The target is an acylphosphatase from Secundilactobacillus: MSAYQLTVYGRVQGVGFRWSTLRLATEMKMAGTVKNLLDGSVQIVIEGPEEKIAVFIEKLEHNLTPFAKVSSIDKQPIPNQNLTDFQIID

The starting design is a 73-residue minibinder: DEFTQRGENGEVYTEKEILKMITPPNPSPKKEFLKSKKLRSLVRKVKKAMKNRDEKKVGKYLKKFFIEVDKQF

Backbone model:
Amino acid sequence: MSAYQLTVYGRVQGVGFRWSTLRLATEMKMAGTVKNLLDGSVQIVIEGPEEKIAVFIEKLEHNLTPFAKVSSIDKQPIPNQNLTDFQIID
Amino acid sequence: DEFTQRGENGEVYTEKEILKMITPPNPSPKKEFLKSKKLRSLVRKVKKAMKNRDEKKVGKYLKKFFIEVDKQF
């Protein structure tokens, strides 16, 4: 089990990206959080097996909403947070 | 045969995928979603537009839905 903090850049605020990220994580049965940052990016905490995290990131880059466009994702390892669900946070 | 919608990002989406996008995900935001008459109205408009195979209206109302959901959540 691994945990990462992802910072997602692009046209990702005001386009339903957090809502769709919550849906994706829930479908994949992954725990974590998602929030908007003041610089216009989206911060995600995601926990799970490395293989599932790789699939989650690949899906973030494509097809989440018709109106979002991801430019890049920074990935930083973090300690496991022992989260039990996925939530949109402030 | 099957309704499809092209996004502004160039991707193509099926009716099933669009229906999933506008359904509240499991329970965390569901209570607040059900309280919003505006979100429920936009869901109905997207569904009606898909039933009528009106791609322009689907795009219009789906975009409004995402703007509104981003304001509320």
């Amino acid at each position: 089990m691994s945990a990462y903090q992802l910072t997602v850049y692009g046209r990702v605020q005001g386009v339903g990206f957090r809502w769709s990220t919550l849906r994706l994580a829930t479908e994949m049965k992954m725990a974590g959080t998602v929030k908007n940052l003041l610089d216009g990016s989206v911060q995600i905490v995601i926990e799970g097996p490395e293989e599932k995290i790789a699939v989650f990131i690949e899906k973030l880059e494509h097809n989440l909403t018709p109106f979002a466009k991801v430019s890049s994702i920074d990935k930083q390892p973090i300690p496991n947070q022992n989260l039990t669900d996925f939530q949109i946070i402030d | 045969d099957e309704f499809t919608q092209r996004g502004e990002n160039g991707e193509v989406y099926t009716e099933k995928e669009i229906l999933k996008m506008i359904t509240p995900p499991n329970p965390s935001p569901k209570k607040e979603f059900l309280k919003s008459k505006k979100l429920r109205s936009l869901v109905r408009k997207v569904k009606k537009a898909m039933k009528n195979r009106d791609e322009k209206k689907v795009g219009k109302y789906l975009k409004k839905f995402f703007i509104e959901v981003d304001k509320q959540f």

The site on the target comprises a loop at Gly14 to Gly16, a helix bearing Arg18, Trp19, Leu22, Arg23, Thr26 and Glu27, and a loop from Asn63 to Phe67. All structures and binding effects here are model predictions, so experiments might show something different. Each mutant is compared with the parent sequence, the best design so far.

With P24A, F65W and F66Q, predicted binding is weaker. The binder's Trp65 gains contact with the target's Trp19, but Ala24 gives up the proline's contact there. Gln66 hydrogen-bonds to both target loops while losing the phenyl ring's packing against Val15 and Gly16. The new polar contacts may not repay the lost packing.

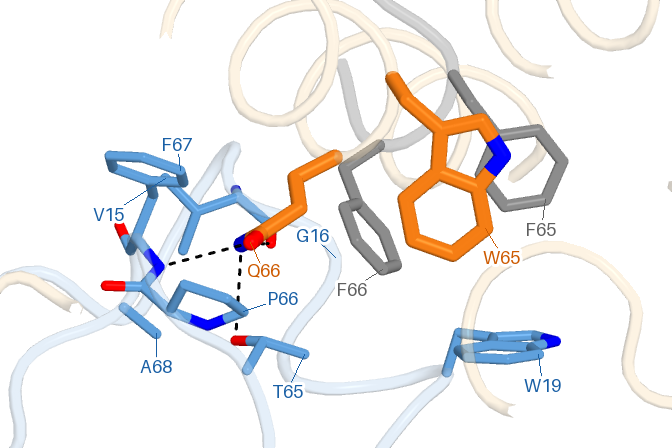
F66Q and F65W near the target's Val15, Trp19 and Phe67, with old side chains gray, new ones orange and target residues blue. Only one of the repeated predictions is pictured each time, with dashes for its possible hydrogen bonds; the text follows the consensus of the predictions, so the two can differ.

L62F alone is inferior by the score. On the binder's fourth helix, phenylalanine meets the target's Pro66 and Phe67 as leucine does, but the binder's Tyr13 loses its hydrogen bond to the target's Thr65 backbone. The bulkier ring may disturb the fit around this loop.

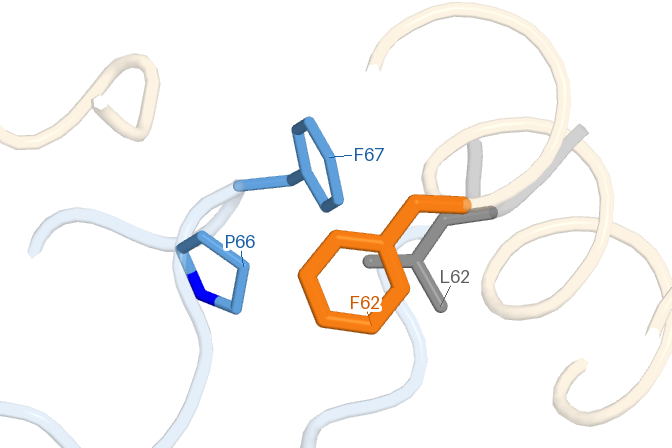
L62F beside the target's Pro66 and Phe67.

The mutant carrying E8L, K20Y and P24W comes out behind in the prediction. Leu8 keeps the glutamate's contacts, while Tyr20 trades a salt bridge to the target's Glu27 for a hydrogen bond. Trp24 spreads across the target's Trp19, Leu22, Arg23 and Thr26, but seems to displace the binder's Pro25 from that surface.

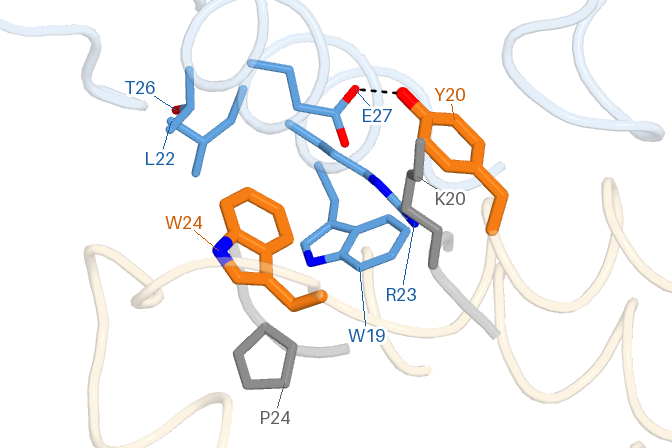
K20Y and P24W with the target's Trp19, Leu22, Arg23, Thr26 and Glu27.

Together, N26M, F33K and F65V are expected to reduce affinity. None of the new side chains holds a steady contact. The target's Trp19 loses the binder's Phe33 and Pro29, along with a glancing touch from Phe65, so poorer cover of its indole ring is a plausible cause.

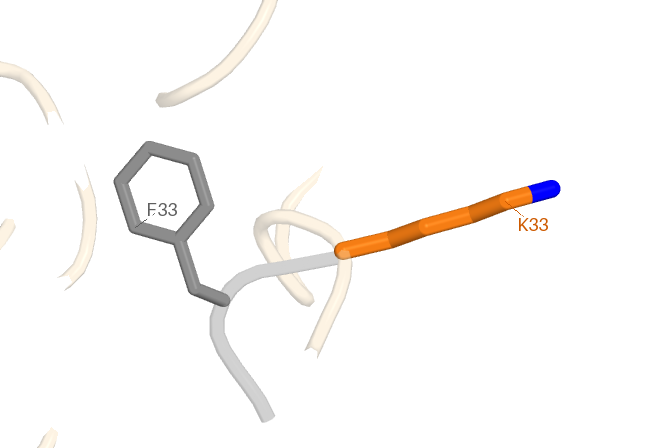
F33K, with the old binder laid onto the new pose and no target residue near enough to draw.

Combining Y13S, K20N and D70F makes predicted binding far weaker, and the model cannot place the binder reliably. In the parent sequence, Tyr13 and Asp70 hydrogen-bond to the backbone of the target's Thr65 and Gly14, respectively, and Lys20 pairs with its Glu27. Any of these could be the costly one to replace.

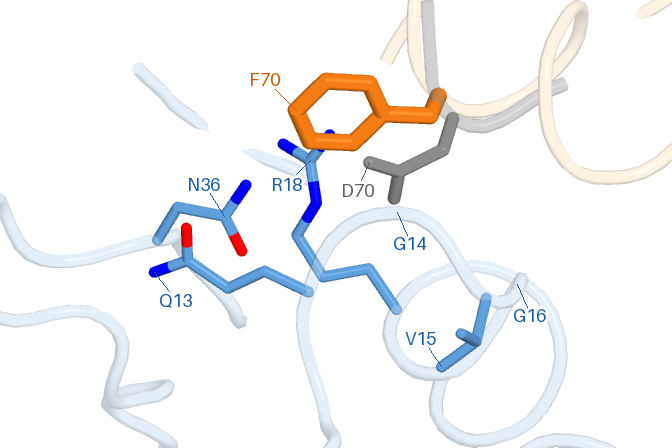
D70F by the target's Gly14, Val15, Gly16 and Arg18.

E8P with K20P is inferior by the score. Proline has no amide hydrogen, which may explain why the binder's position 8 loses its backbone hydrogen bond to the target's Pro66. Its neighbor Asn9 also lets go of that loop, and Pro20 cannot supply the salt bridge to the target's Glu27.

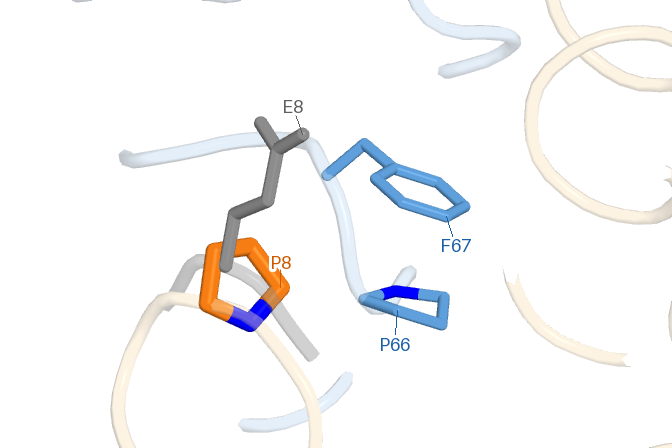
E8P next to the target's Pro66 and Phe67.

Predicted binding is weaker for N26D, F66E and F73W. Asp26 stays marginal, Glu66 loses the ring's contacts with the target's Val15 and Thr65, and Trp73 leaves the target's Trp19 for Leu22 and Ile88. A partly buried charge and a more exposed Trp19 could both contribute.

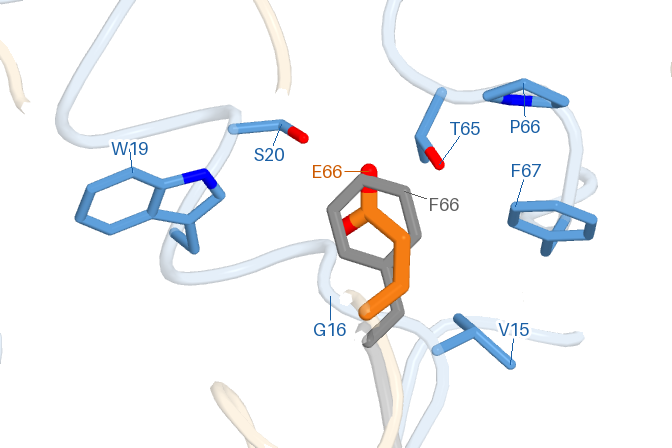
F66E among the target's Val15, Gly16, Thr65 and Phe67.

E11G with Q72L comes out ahead in the prediction and becomes the parent sequence. Gly11, on the binder's second strand, only grazes the target's Asn63, where the glutamate had rested, and the binder's Asn9 now hydrogen-bonds to that residue. Removing the side chain may make room for this bond, though Leu72, which has no steady target contact, could help indirectly.

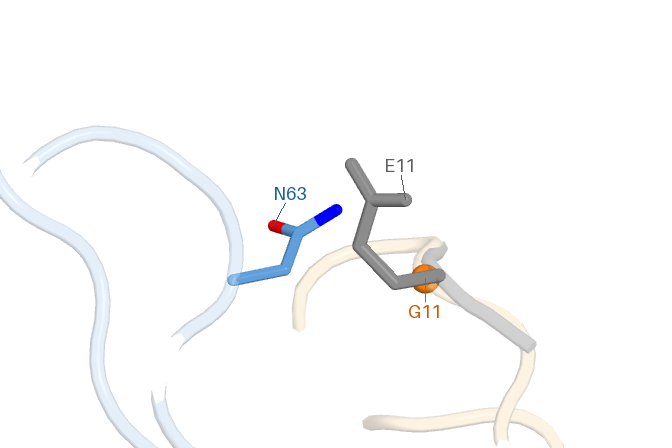
E11G beside the target's Asn63.

Y13F leaves predicted binding about the same. The ring still lies against the target's Asn63, Thr65 and Pro66, although the hydroxyl's hydrogen bonds to their loop are gone. Packing seems to be the main job here, and the parent sequence keeps tyrosine.

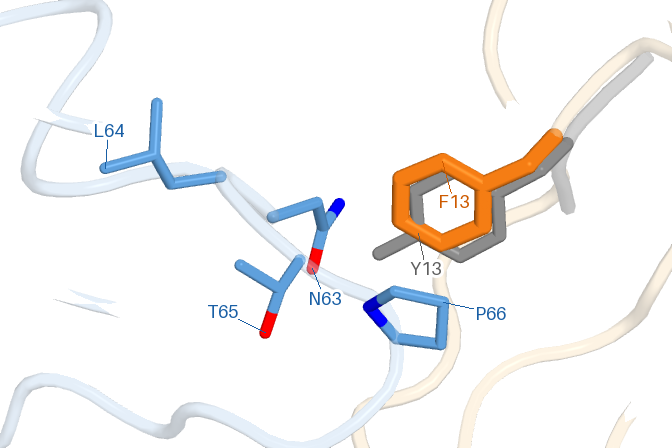
Y13F against the target's Asn63, Thr65 and Pro66.

F66H is roughly level by the score and is not kept. Histidine retains packing on the target's Gly16 and Phe67 and adds a hydrogen bond to Thr65, while losing Val15 and Trp19. The binder's Asp70 gains a salt bridge to the target's Arg18. Polar gains may offset the losses from a smaller ring.

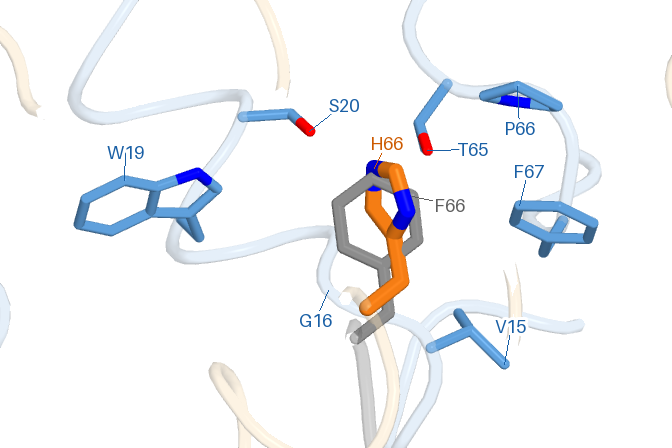
F66H with the target's Val15, Gly16, Trp19, Thr65 and Phe67.

Y13F together with I18V and K56E is expected to leave affinity essentially unchanged, so the parent sequence stands. Phe13 again preserves the ring's packing, and the binder's positions 18 and 56 have no steady target contact before or after.

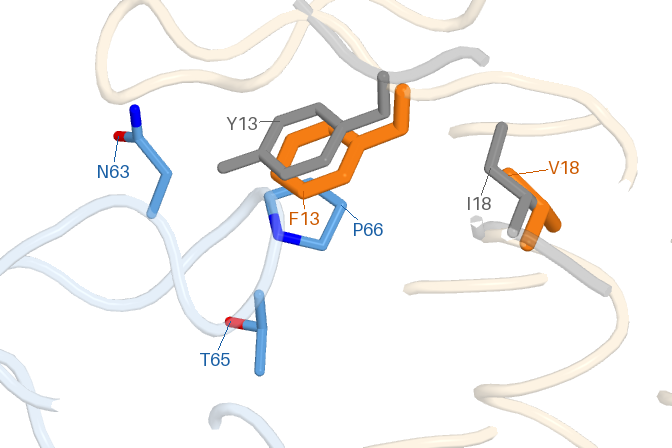
Y13F and I18V, with the target's Asn63, Thr65 and Pro66.

P29A is expected to enhance affinity and is carried forward. Ala29, in the binder's second helix, only brushes the target's Trp19. The binder's Phe33 loses contact with that ring, while Phe73 gains a backbone hydrogen bond to the target's Arg18. These contacts hardly explain the gain; alanine may simply suit the helix better.

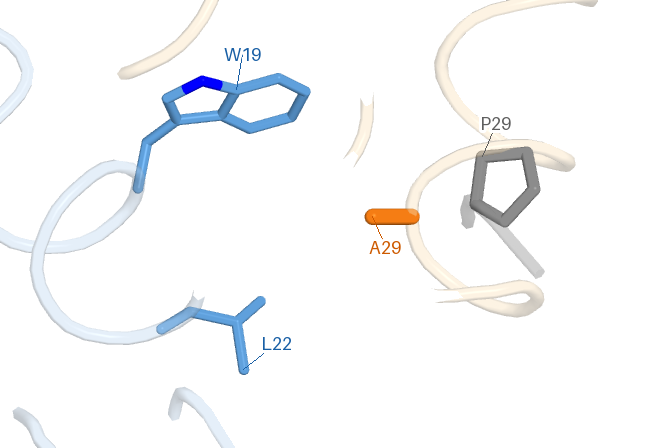
P29A near the target's Trp19 and Leu22.

For Y13L, predicted binding is weaker. Leucine reaches only the target's Pro66, losing both the packing and the hydrogen bonds at Asn63 and Thr65. Since phenylalanine is tolerated, the missing aromatic surface is a likelier cause than the missing hydroxyl.

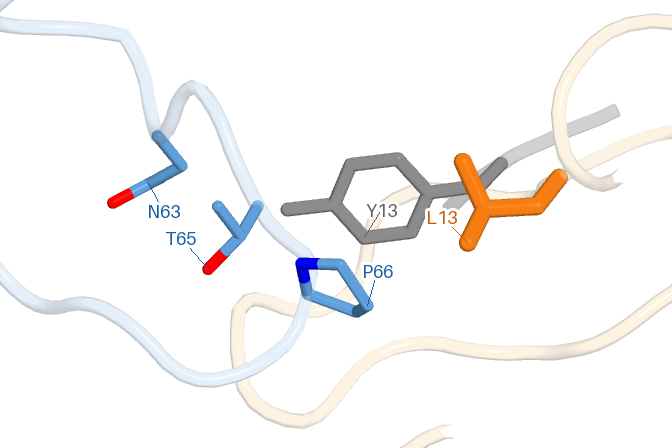
Y13L by the target's Asn63, Thr65 and Pro66.

The mutant with N26T, V43A and K71R is superior by the score and becomes the parent sequence. The binder's new Thr26 settles against the target's Leu22 and Thr26, which asparagine only skimmed, and the binder's Thr23 regains a backbone hydrogen bond to the target's Arg23. Threonine's methyl group plausibly suits this patch. Ala43 and Arg71 make no steady target contact, but their share cannot be separated.

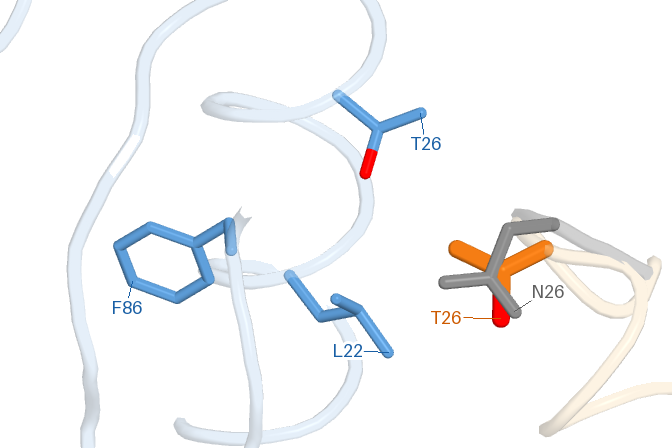
N26T with the target's Leu22, Thr26 and Phe86.

N9I, F66Y and I67N together come out behind in the prediction. Tyr66 keeps the ring's contacts and adds the target's Trp19, and Asn67 remains peripheral. Ile9, however, loses asparagine's hydrogen bonds to the target's Asn63, Thr65, Pro66 and Ala68, and the binder's Tyr13 loses its bonds to the same loop. That lost network is the likeliest cause.

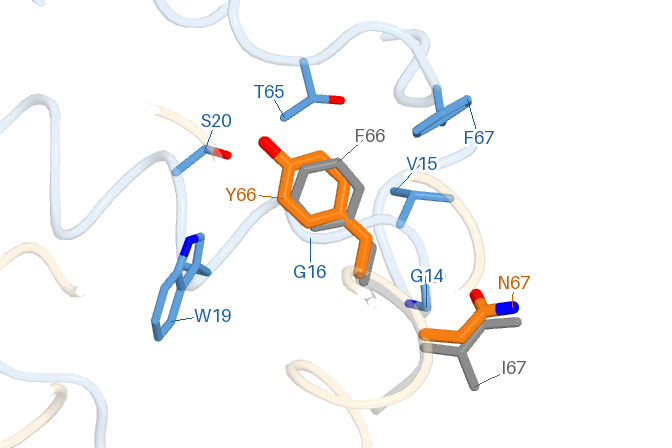
F66Y and I67N near the target's Gly14, Val15, Trp19 and Phe67.

L62K with D70I is expected to reduce affinity sharply, and no dependable binding mode emerges. Lysine puts a charge where leucine met the target's nonpolar Pro66 and Phe67, and isoleucine removes the carboxylate beside the target's Gly14 and Arg18. Either could be responsible.

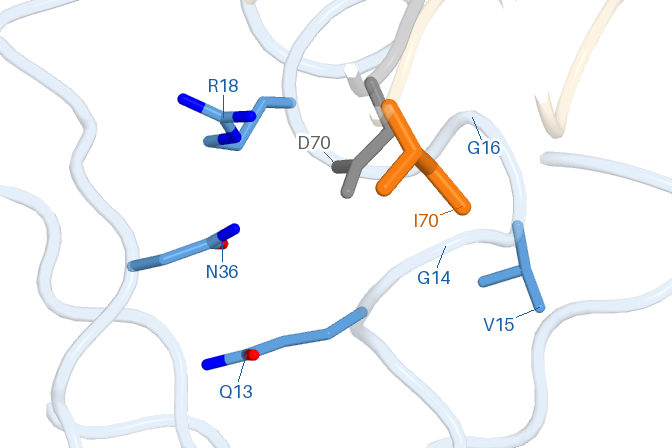
D70I, with the mutant laid onto the earlier design's pose, by the target's Gly14, Gly16 and Arg18.

P24V with L62V gives far weaker predicted binding. Val24 only grazes the target's Trp19, which proline pressed against, and the shorter Val62 keeps the target's Phe67 but loses Pro66. Loosening both patches at once may account for so large a drop.

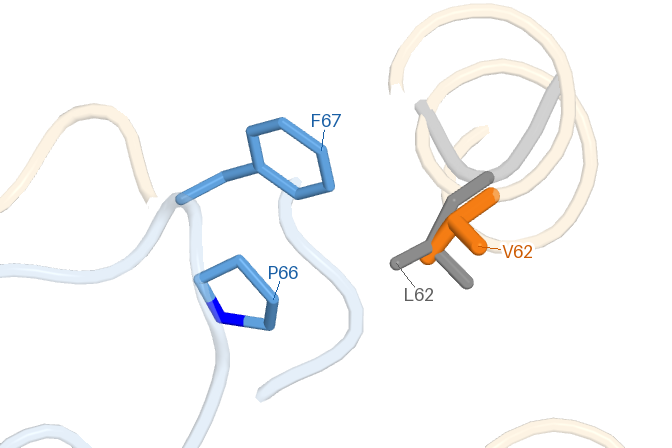
L62V beside the target's Pro66 and Phe67.

The best design carries E11G, N26T, P29A, V43A, K71R and Q72L. It is far superior to the start by the score, with a confidently modelled interface.

Its sequence is: DEFTQRGENGGVYTEKEILKMITPPTPSAKKEFLKSKKLRSLARKVKKAMKNRDEKKVGKYLKKFFIEVDRLF

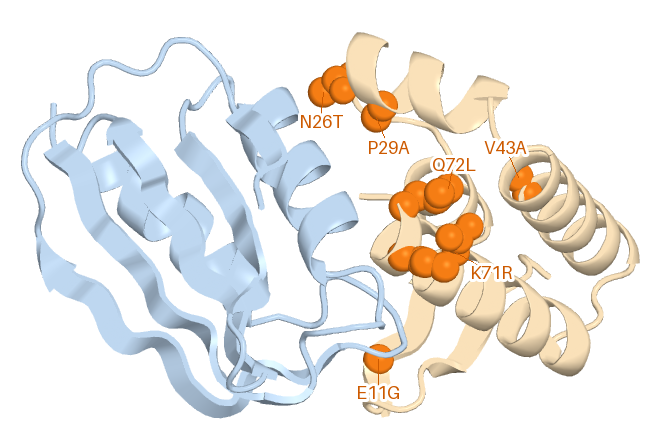
The final complex, with the target pale blue, the binder pale orange and side chains that differ from the start as orange spheres.

The predictions favor a binder that grips the target's Asn63 to Phe67 loop with both hydrogen bonds and nonpolar packing. On the binder, that means asparagine at 9, an aromatic ring at 13 and leucine at 62, perhaps helped by glycine at 11. At binder position 66, between the two target loops, phenylalanine and histidine do about equally well. Asp70 looks worth keeping beside the target's Gly14 and Arg18, though it is never changed alone.

Along the target's helix, the predictions favor nonpolar cover for Trp19 from the binder's Pro24, Pro25, Phe65, Val69 and Phe73, with alanine at 29. The binder's Thr26 appears to suit the target's Leu22, and its Lys20 supplies a positive charge for Glu27. The changes to avoid are leucine at 13, phenylalanine at 62 and, less certainly because they come in combinations, a shorter or charged residue at 62, glutamine or glutamate at 66, a hydrophobic residue at 9 or 70, and replacement of Lys20 or Pro24.